Researcher: The target is an ArsR/SmtB family metalloregulator transcription factor from Paenibacillus.

Target sequence: MKILLTLEKTANIFKLMGDKNRLTILCLLREKELCVCEIVDFLQTSQSNISQHMRKLKDGGLVKESKRGQWVHYSLTEEFEYFNELIDTLPADIKKDLDQLKPKCTC

Starting antibody Fv: VH: QVQLVQSGAEVKKPGSSVKVSCKASGGLFSSYTISWVRQAPGQGLEWMGGINLYHGTTNYAQKFQGRVTITADESTSTAYMELSSLRSEDTAVYYCARARPYSPFLFKIWGQGTMVTVSS VL: DIQMTQSPSTLSASVGDRVTITCRASRDIEYKLAWYQQKPGKAPKLLIYLANVLQSGVPSRFSGSGSGTEFTLTISSLQPDDFATYYCQQMYSDTRATFGGGTKVEIK

Modelled complex:
């Protein structure tokens, strides 16, 4: 039987979510799929930095990739449902921030 | 917090159509999927179809393909299910239910249900 | 389509009993199964998702287990509030949901 979350796995996920950039990425992906360039534009940091964060999130089982034409898109995994109520308690309304930002790239 | 409020009960004649509404209150409408599930009297739950509210794409159960149309109006935060060519076996309670696109069949929030009665 | 078969269709039990309901999928659905409770005149209520994850606010006497094609819902000590109909539902498909036929838990 596959155990979705052990205490050890949960602790590792909290370590991943304890980074401001990774937490922001997860909040954005709650609202829609994003490609790497949209994430770079939103977070205003280097592509190499974002790529490292995305690798950590993917390895931690929180995001998945898919190709859509020429672009890699990221989305949350179903396992993220386990954390949605926690994210709902956060004081900042990232959804309004996402709706107001217009990334320069399109994918 | 988030509620799905459906339109009222309807009585219809065979051969006609019905359009049931599902208004979402609270939250960003476009971030979700809406599914429609029906339940005939004394019977189980039957998924009919759903819509991804961000992309506008729909999926229908094969049984209802060609008779059901699911639409949404973002400006009013309302999803609609229209069932055509009604027959007596379409008598049922019709529910809408909300999920996230990354878990589109995890129905955490349900509407109150709409009774549709088909009789001559 | 993925067919979901529940058993039993009806179950009589007393308060305090351990109740087990079985759900069988027509193909491997991994852990992607949900359980709902429904009382007469009410919408279904999510109890368990991803086979064994308890929804917030659901009492700990409810538990789920299984993977692949066979799944169980267990109520460790049946309470008066638990007399209801229970449905399993596969969440494996990306395009379709399928419910089991339901299990009505009645007072003995």
């Amino acid at each position: 039987m596959k155990i979705l979350l052990t205490l050890e796995k949960t602790a590792n996920i909290f370590k991943l979510m304890g980074d401001k950039n990774r937490l922001t990425i997860l909040c954005l992906l709650r609202e829609k799929e994003l490609c790497v360039c949209e994430i770079v534009d939103f977070l205003q940091t280097s592509q190499s930095n974002i790529s490292q964060h995305m690798r950590k999130l993917k390895d931690g089982g929180l995001v998945k990739e898919s190709k859509r034409g020429q672009w890699v898109h990221y989305s949350l995994t179903e396992e993220f449902e386990y954390f949605n109520e926690l994210i709902d308690t956060l004081p900042a309304d990232i959804k309004k921030d996402l709706d107001q930002l217009k990334p320069k790239c399109t994918c | 917090q988030v509620q799905l409020v459906q339109s009222g009960a309807e009585v219809k004649k065979p051969g006609s159509s019905v359009k049931v509404s599902c208004k979402a209150s609270g939250g960003l409408f476009s971030s979700y999927t809406i599914s429609w599930v029906r339940q005939a009297p004394g019977q189980g739950l039957e998924w009919m179809g759903g819509i991804n509210l961000y992309h506008g794409t729909t999926n229908y159960a094969q049984k209802f393909q060609g008779r059901v149309t699911i639409t949404a109006d973002e400006s009013t935060s309302t999803a609609y299910m229209e069932l055509s060519s009604l027959r007596s076996e379409d008598t049922a309670v019709y529910y809408c239910a909300r999920a996230r696109p990354y878990s589109p069949f995890l129905f955490k929030i349900w509407g109150q249900g709409t009774m549709v009665t088909v009789s001559s | 389509d993925i067919q979901m078969t529940q058993s039993p269709s009806t179950l009589s039990a007393s308060v305090g009993d351990r109740v087990t309901i079985t759900c069988r999928a027509s193909r491997d659905i991994e852990y992607k199964l949900a359980w709902y409770q429904q009382k007469p005149g009410k919408a279904p209520k999510l109890l368990i998702y991803l086979a064994n994850v308890l929804q917030s606010g659901v009492p700990s006497r409810f538990s789920g287990s299984g993977s692949g094609t066979e799944f169980t819902l267990t109520i460790s000590s049946l309470q008066p509030d638990d007399f209801a109909t229970y449905y399993c539902q596969q969440m494996y498909s990306d395009t379709r949901a399928t419910f089991g036929g339901g299990t009505k838990v009645e007072i003995k």

Modeller: All structures and outcomes here are computed predictions, not measurements.

Researcher: Numbering sequentially along each chain, light-chain M91 in CDR-L3 only grazes target E78. What does M91R do?

Modeller: The calculation favors it, and it becomes the working design. Arginine forms a salt bridge with target E78, and that charge pairing probably explains the gain. Heavy-chain Y102 also shifts its packing from target E81 to R30.

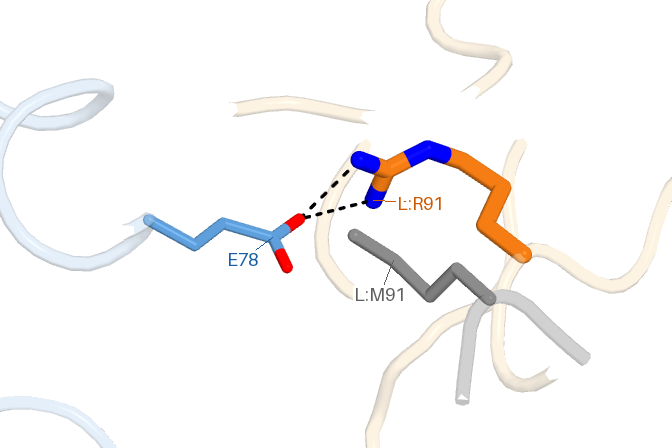
Light-chain M91R beside target E78, with the old side chain gray, the new one orange and target residues blue. Throughout, dashed lines are the polar contacts of just the one model drawn; the discussion ignores those that don't recur across predictions.

Researcher: Heavy-chain S31 in CDR-H1 rests against target E31 and hydrogen-bonds to its backbone and side chain. How does S31Q fare?

Modeller: It is disfavored, so serine stays. Glutamine still touches target E31 but makes neither hydrogen bond, perhaps because its longer side chain overshoots those partners. Heavy-chain Y102 moves back from target R30 to E81.

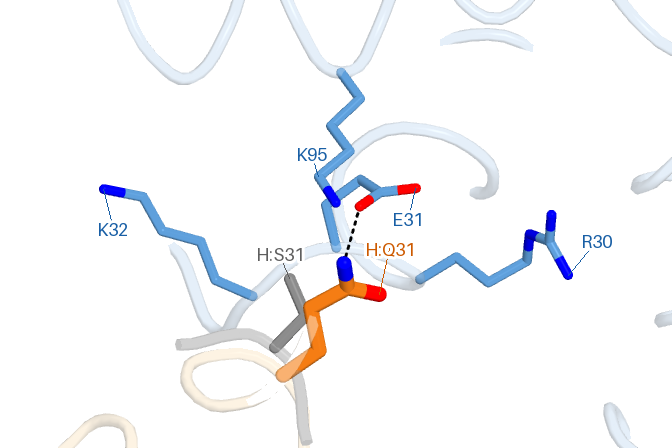
Heavy-chain S31Q with target R30, E31, K32 and K95.

Researcher: What about light-chain L50F in CDR-L2, where leucine lies against target Y82?

Modeller: This replacement is favored and joins the working design. Phenylalanine keeps the contact with target Y82 and also reaches E78 and E81. Its broad ring probably covers more of this helical surface, since even glutamates offer nonpolar carbons to pack against.

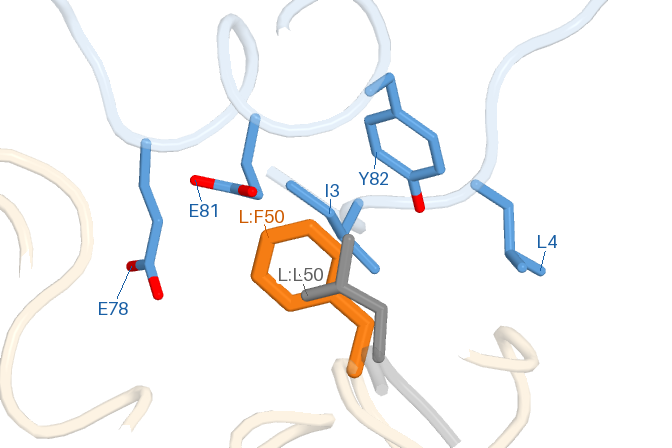
Light-chain L50F with target I3, L4, E78, E81 and Y82.

Researcher: Light-chain R91 has its salt bridge to target E78. What happens with R91L?

Modeller: The calculation strongly disfavors it, and arginine stays. No reliable pose emerges, so there are no new contacts to describe. Leucine cannot pair with a carboxylate, which may contribute.

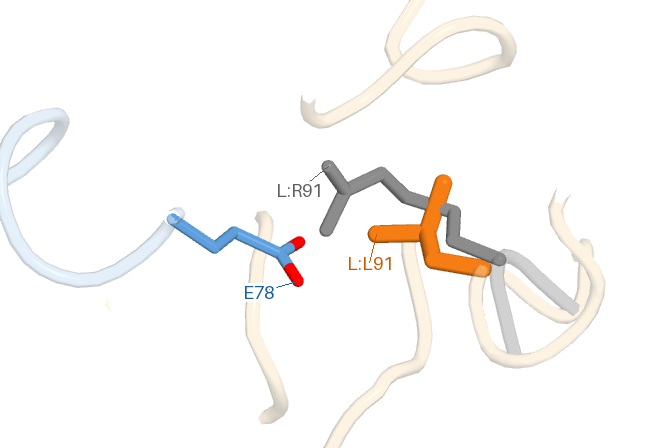
Light-chain R91L laid onto the earlier design's pose, beside target E78.

Researcher: Light-chain Y31 in CDR-L1 has only a glancing contact with target M1. And Y31F?

Modeller: The calculation is about neutral, so tyrosine remains. Phenylalanine settles against target I3 and L4, a reasonable nonpolar match that brings no clear advantage.

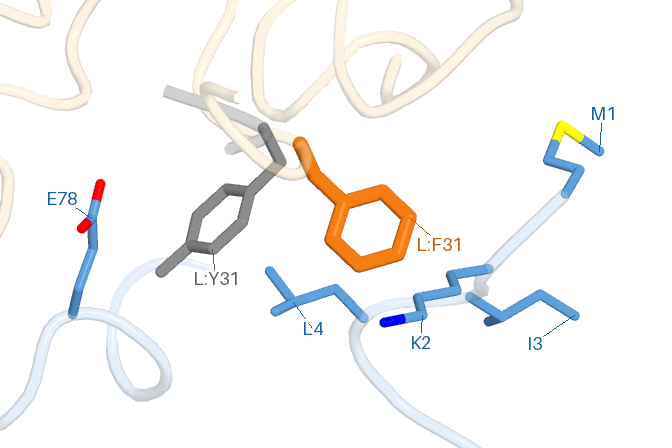
Light-chain Y31F with target M1, K2, I3, L4 and E78.

Researcher: Heavy-chain L28 in CDR-H1 just brushes target E31, K95 and D99. How does L28Q compare?

Modeller: It comes out about level and is not kept. Glutamine makes only faint contact with target E31, L98 and D99, while light-chain N52 picks up target M1. Polarity alone seems to add little here.

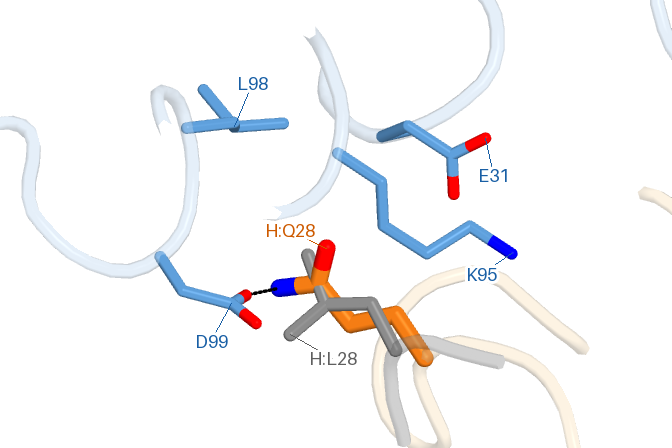
Heavy-chain L28Q with target E31, K95, L98 and D99.

Researcher: Light-chain S56 in CDR-L2 scarcely reaches target E85. What comes of S56K?

Modeller: It is neither favored nor disfavored, and serine stays. Lysine lies against target E85 and gains a hydrogen bond through the backbone. No salt bridge appears, which may be why the added charge goes unrewarded.

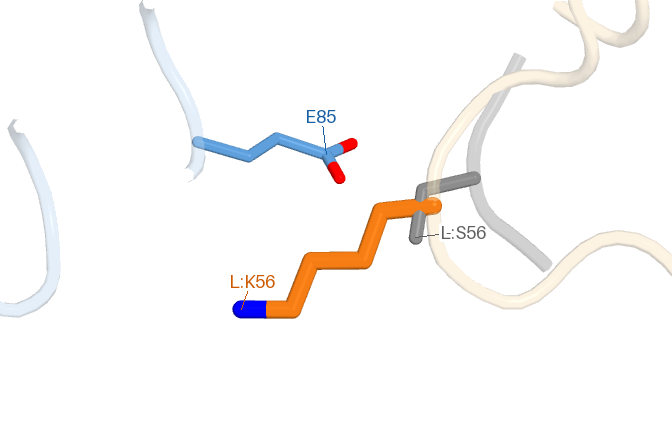
Light-chain S56K beside target E85.

Researcher: Back at light-chain R91, still paired with target E78, what does R91N give?

Modeller: A strongly disfavored design, which is dropped. The antibody cannot be placed on the target with confidence, so any explanation is tentative. Asparagine is polar but short and neutral, suggesting that polarity cannot stand in for arginine's reach and charge.

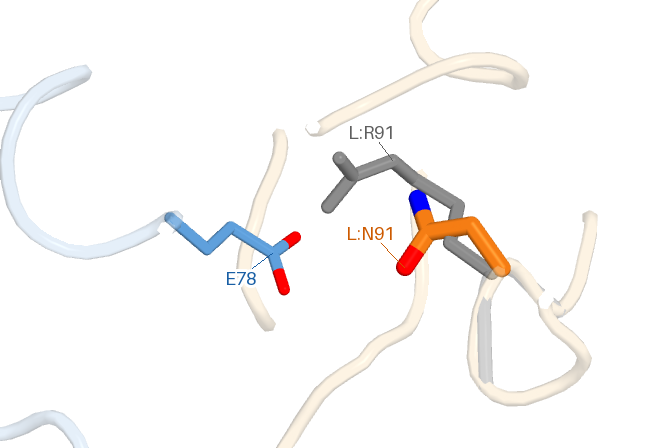
Light-chain R91N laid onto the earlier design's pose, beside target E78.

Researcher: Heavy-chain L28 still skims target E31, K95 and D99. What about L28R?

Modeller: That is favored by the calculation and carried forward. Arginine forms a salt bridge with target D99, hydrogen-bonds to the backbone of E31 and lies against L98. Its length and positive charge probably let it engage partners that leucine and glutamine only approach.

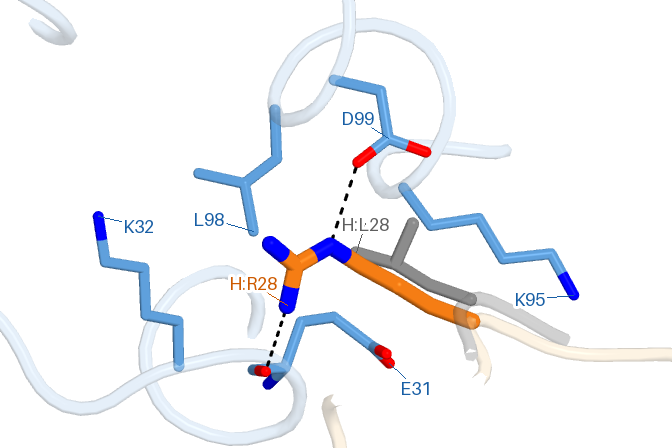
Heavy-chain L28R with target E31, K32, K95, L98 and D99.

Researcher: In this working design, light-chain R91 makes only slight contact with target E78. What if R91M restores the original residue?

Modeller: The reversal is disfavored, so arginine remains. Methionine has no stable target contact. Heavy-chain R28 loses target L98, heavy-chain R100 loses its salt bridge to target E31, and heavy-chain Y102 trades target R30 for T77 and E81. Light-chain R91 may therefore help position the whole antibody, even when its own contact is marginal.

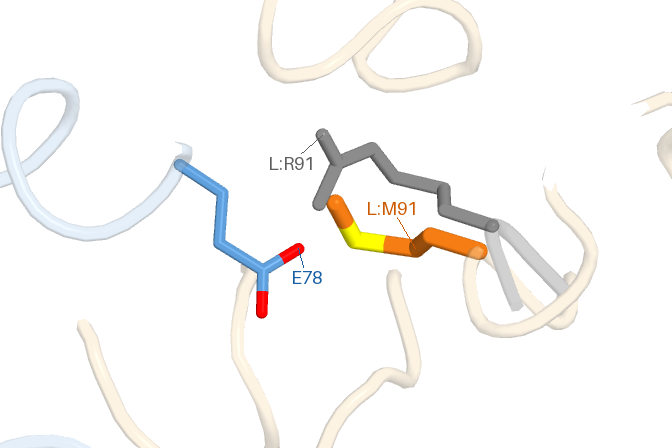
Light-chain R91M beside target E78.

Researcher: Heavy-chain Y54 in CDR-H2 leans on target K32. How does Y54L do?

Modeller: The calculation shows no real preference, and tyrosine stays. Leucine touches target K32 and E33, while heavy-chain R28 loses its contact with target L98. The gain and loss may offset each other.

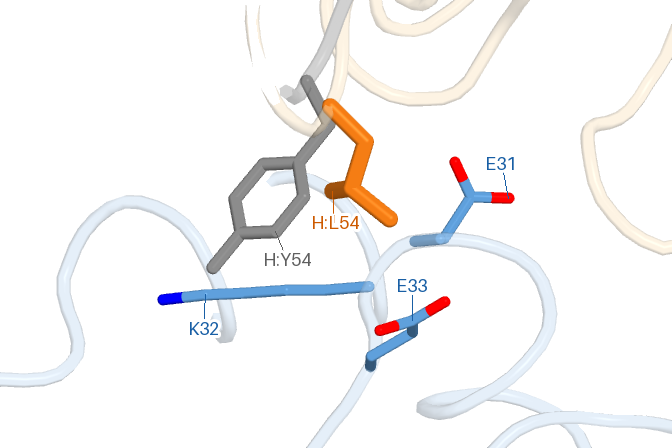
Heavy-chain Y54L with target E31, K32 and E33.

Researcher: Light-chain Y31 now sits against target K2, I3 and L4. What does Y31F do in this setting?

Modeller: Again the result is essentially unchanged, and tyrosine is retained. This time phenylalanine only grazes target M1. The contacts run roughly opposite to the earlier comparison, yet neither outcome moves, suggesting that packing on the target's N-terminus matters little.

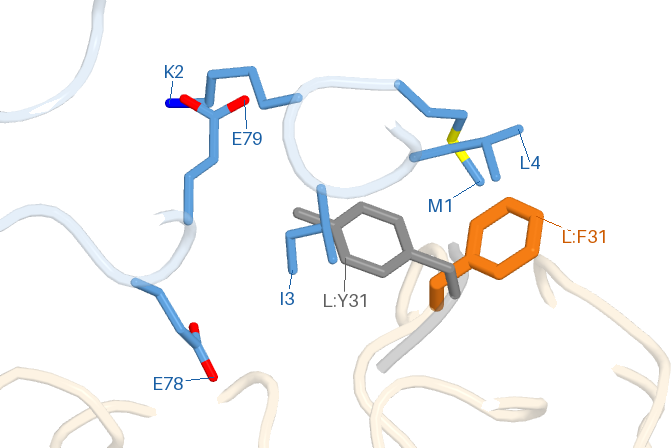
Light-chain Y31F with target M1, K2, I3, L4, E78 and E79.

Researcher: Heavy-chain K108 in CDR-H3 forms salt bridges with target E81 and E85. What follows from K108N?

Modeller: The design is heavily disfavored, so lysine stays. Asparagine holds no steady contact with the target, and heavy-chain R100 loses its salt bridge to target E31, although light-chain F50 gains target I3. The likely cause is the loss of a long, positive side chain serving two glutamates a helical turn apart.

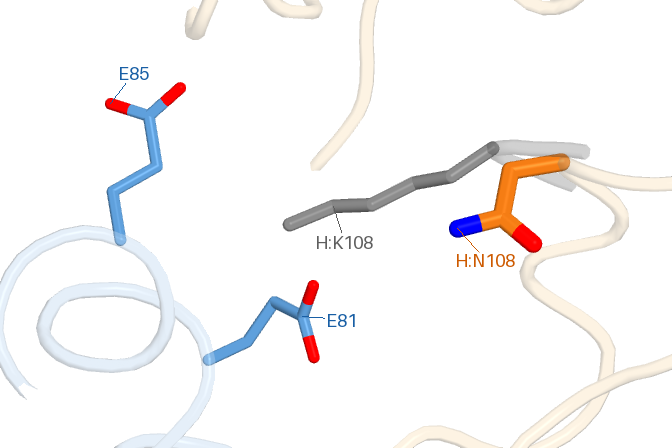
Heavy-chain K108N with target E81 and E85.

Researcher: Light-chain F50 covers target E78, E81 and Y82. And the replacement F50I?

Modeller: The calculation disfavors it, and phenylalanine is kept. Isoleucine reaches only target Y82, as the original leucine does. Both comparisons suggest that the ring's breadth matters beyond simple hydrophobicity.

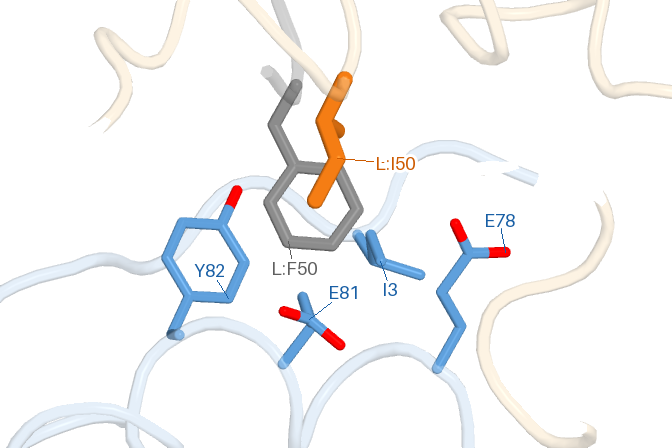
Light-chain F50I with target I3, E78, E81 and Y82.

Researcher: Heavy-chain S103 in CDR-H3 hydrogen-bonds to target E81. How does S103Y turn out?

Modeller: It is disfavored by a wide margin, and serine remains. The prediction yields no trustworthy pose, so contacts cannot explain the result. Tyrosine may simply be too bulky to put its hydroxyl where serine does.

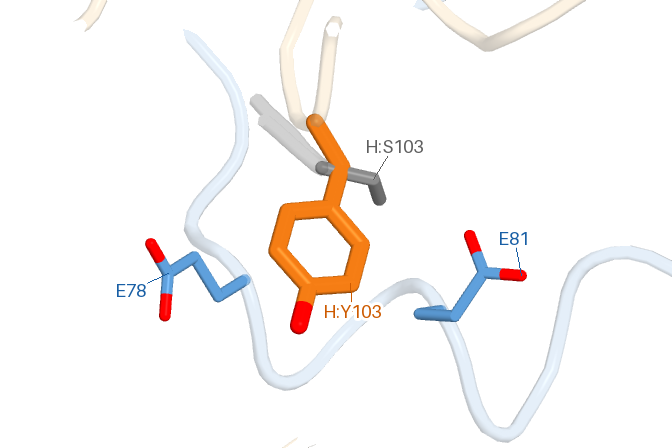
Heavy-chain S103Y laid onto the earlier design's pose, with target E78 and E81.

Researcher: Which design is best overall?

Modeller: The one combining heavy-chain L28R with light-chain L50F/M91R. The calculation strongly favors it over the start, and its interface is predicted with confidence.

Final sequence: VH: QVQLVQSGAEVKKPGSSVKVSCKASGGRFSSYTISWVRQAPGQGLEWMGGINLYHGTTNYAQKFQGRVTITADESTSTAYMELSSLRSEDTAVYYCARARPYSPFLFKIWGQGTMVTVSS VL: DIQMTQSPSTLSASVGDRVTITCRASRDIEYKLAWYQQKPGKAPKLLIYFANVLQSGVPSRFSGSGSGTEFTLTISSLQPDDFATYYCQQRYSDTRATFGGGTKVEIK

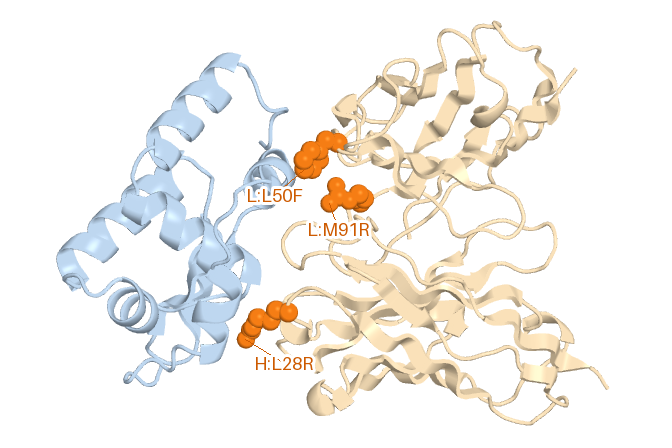
The whole final complex, with the target pale blue, the binder pale orange, and the side chains of heavy-chain L28R and light-chain L50F/M91R as orange spheres.

Researcher: What does this target want from a binder?

Modeller: The predictions favor long, positive side chains placed to reach its acidic residues: heavy-chain K108 at target E81 and E85, heavy-chain R28 at target D99, and light-chain R91 near target E78. They also favor a broad aromatic ring at light-chain 50, across target E78, E81 and Y82, and small hydrogen-bonding serines at heavy-chain 31 and 103, facing target E31 and E81 respectively.

The modelled interface also includes salt bridges from heavy-chain R100 to target E31 and from light-chain K32 to target E78, with heavy-chain Y102 against target R30, L76 and N84, though no replacement tests these positions.

The predictions argue against neutral residues at light-chain 91 or heavy-chain 108, enlarging those two serines, or exchanging the ring at light-chain 50 for a branched aliphatic side chain. Light-chain Y31F, light-chain S56K and heavy-chain Y54L are tolerated without benefit, so an extra contact or a positive charge near a glutamate does not by itself improve predicted binding.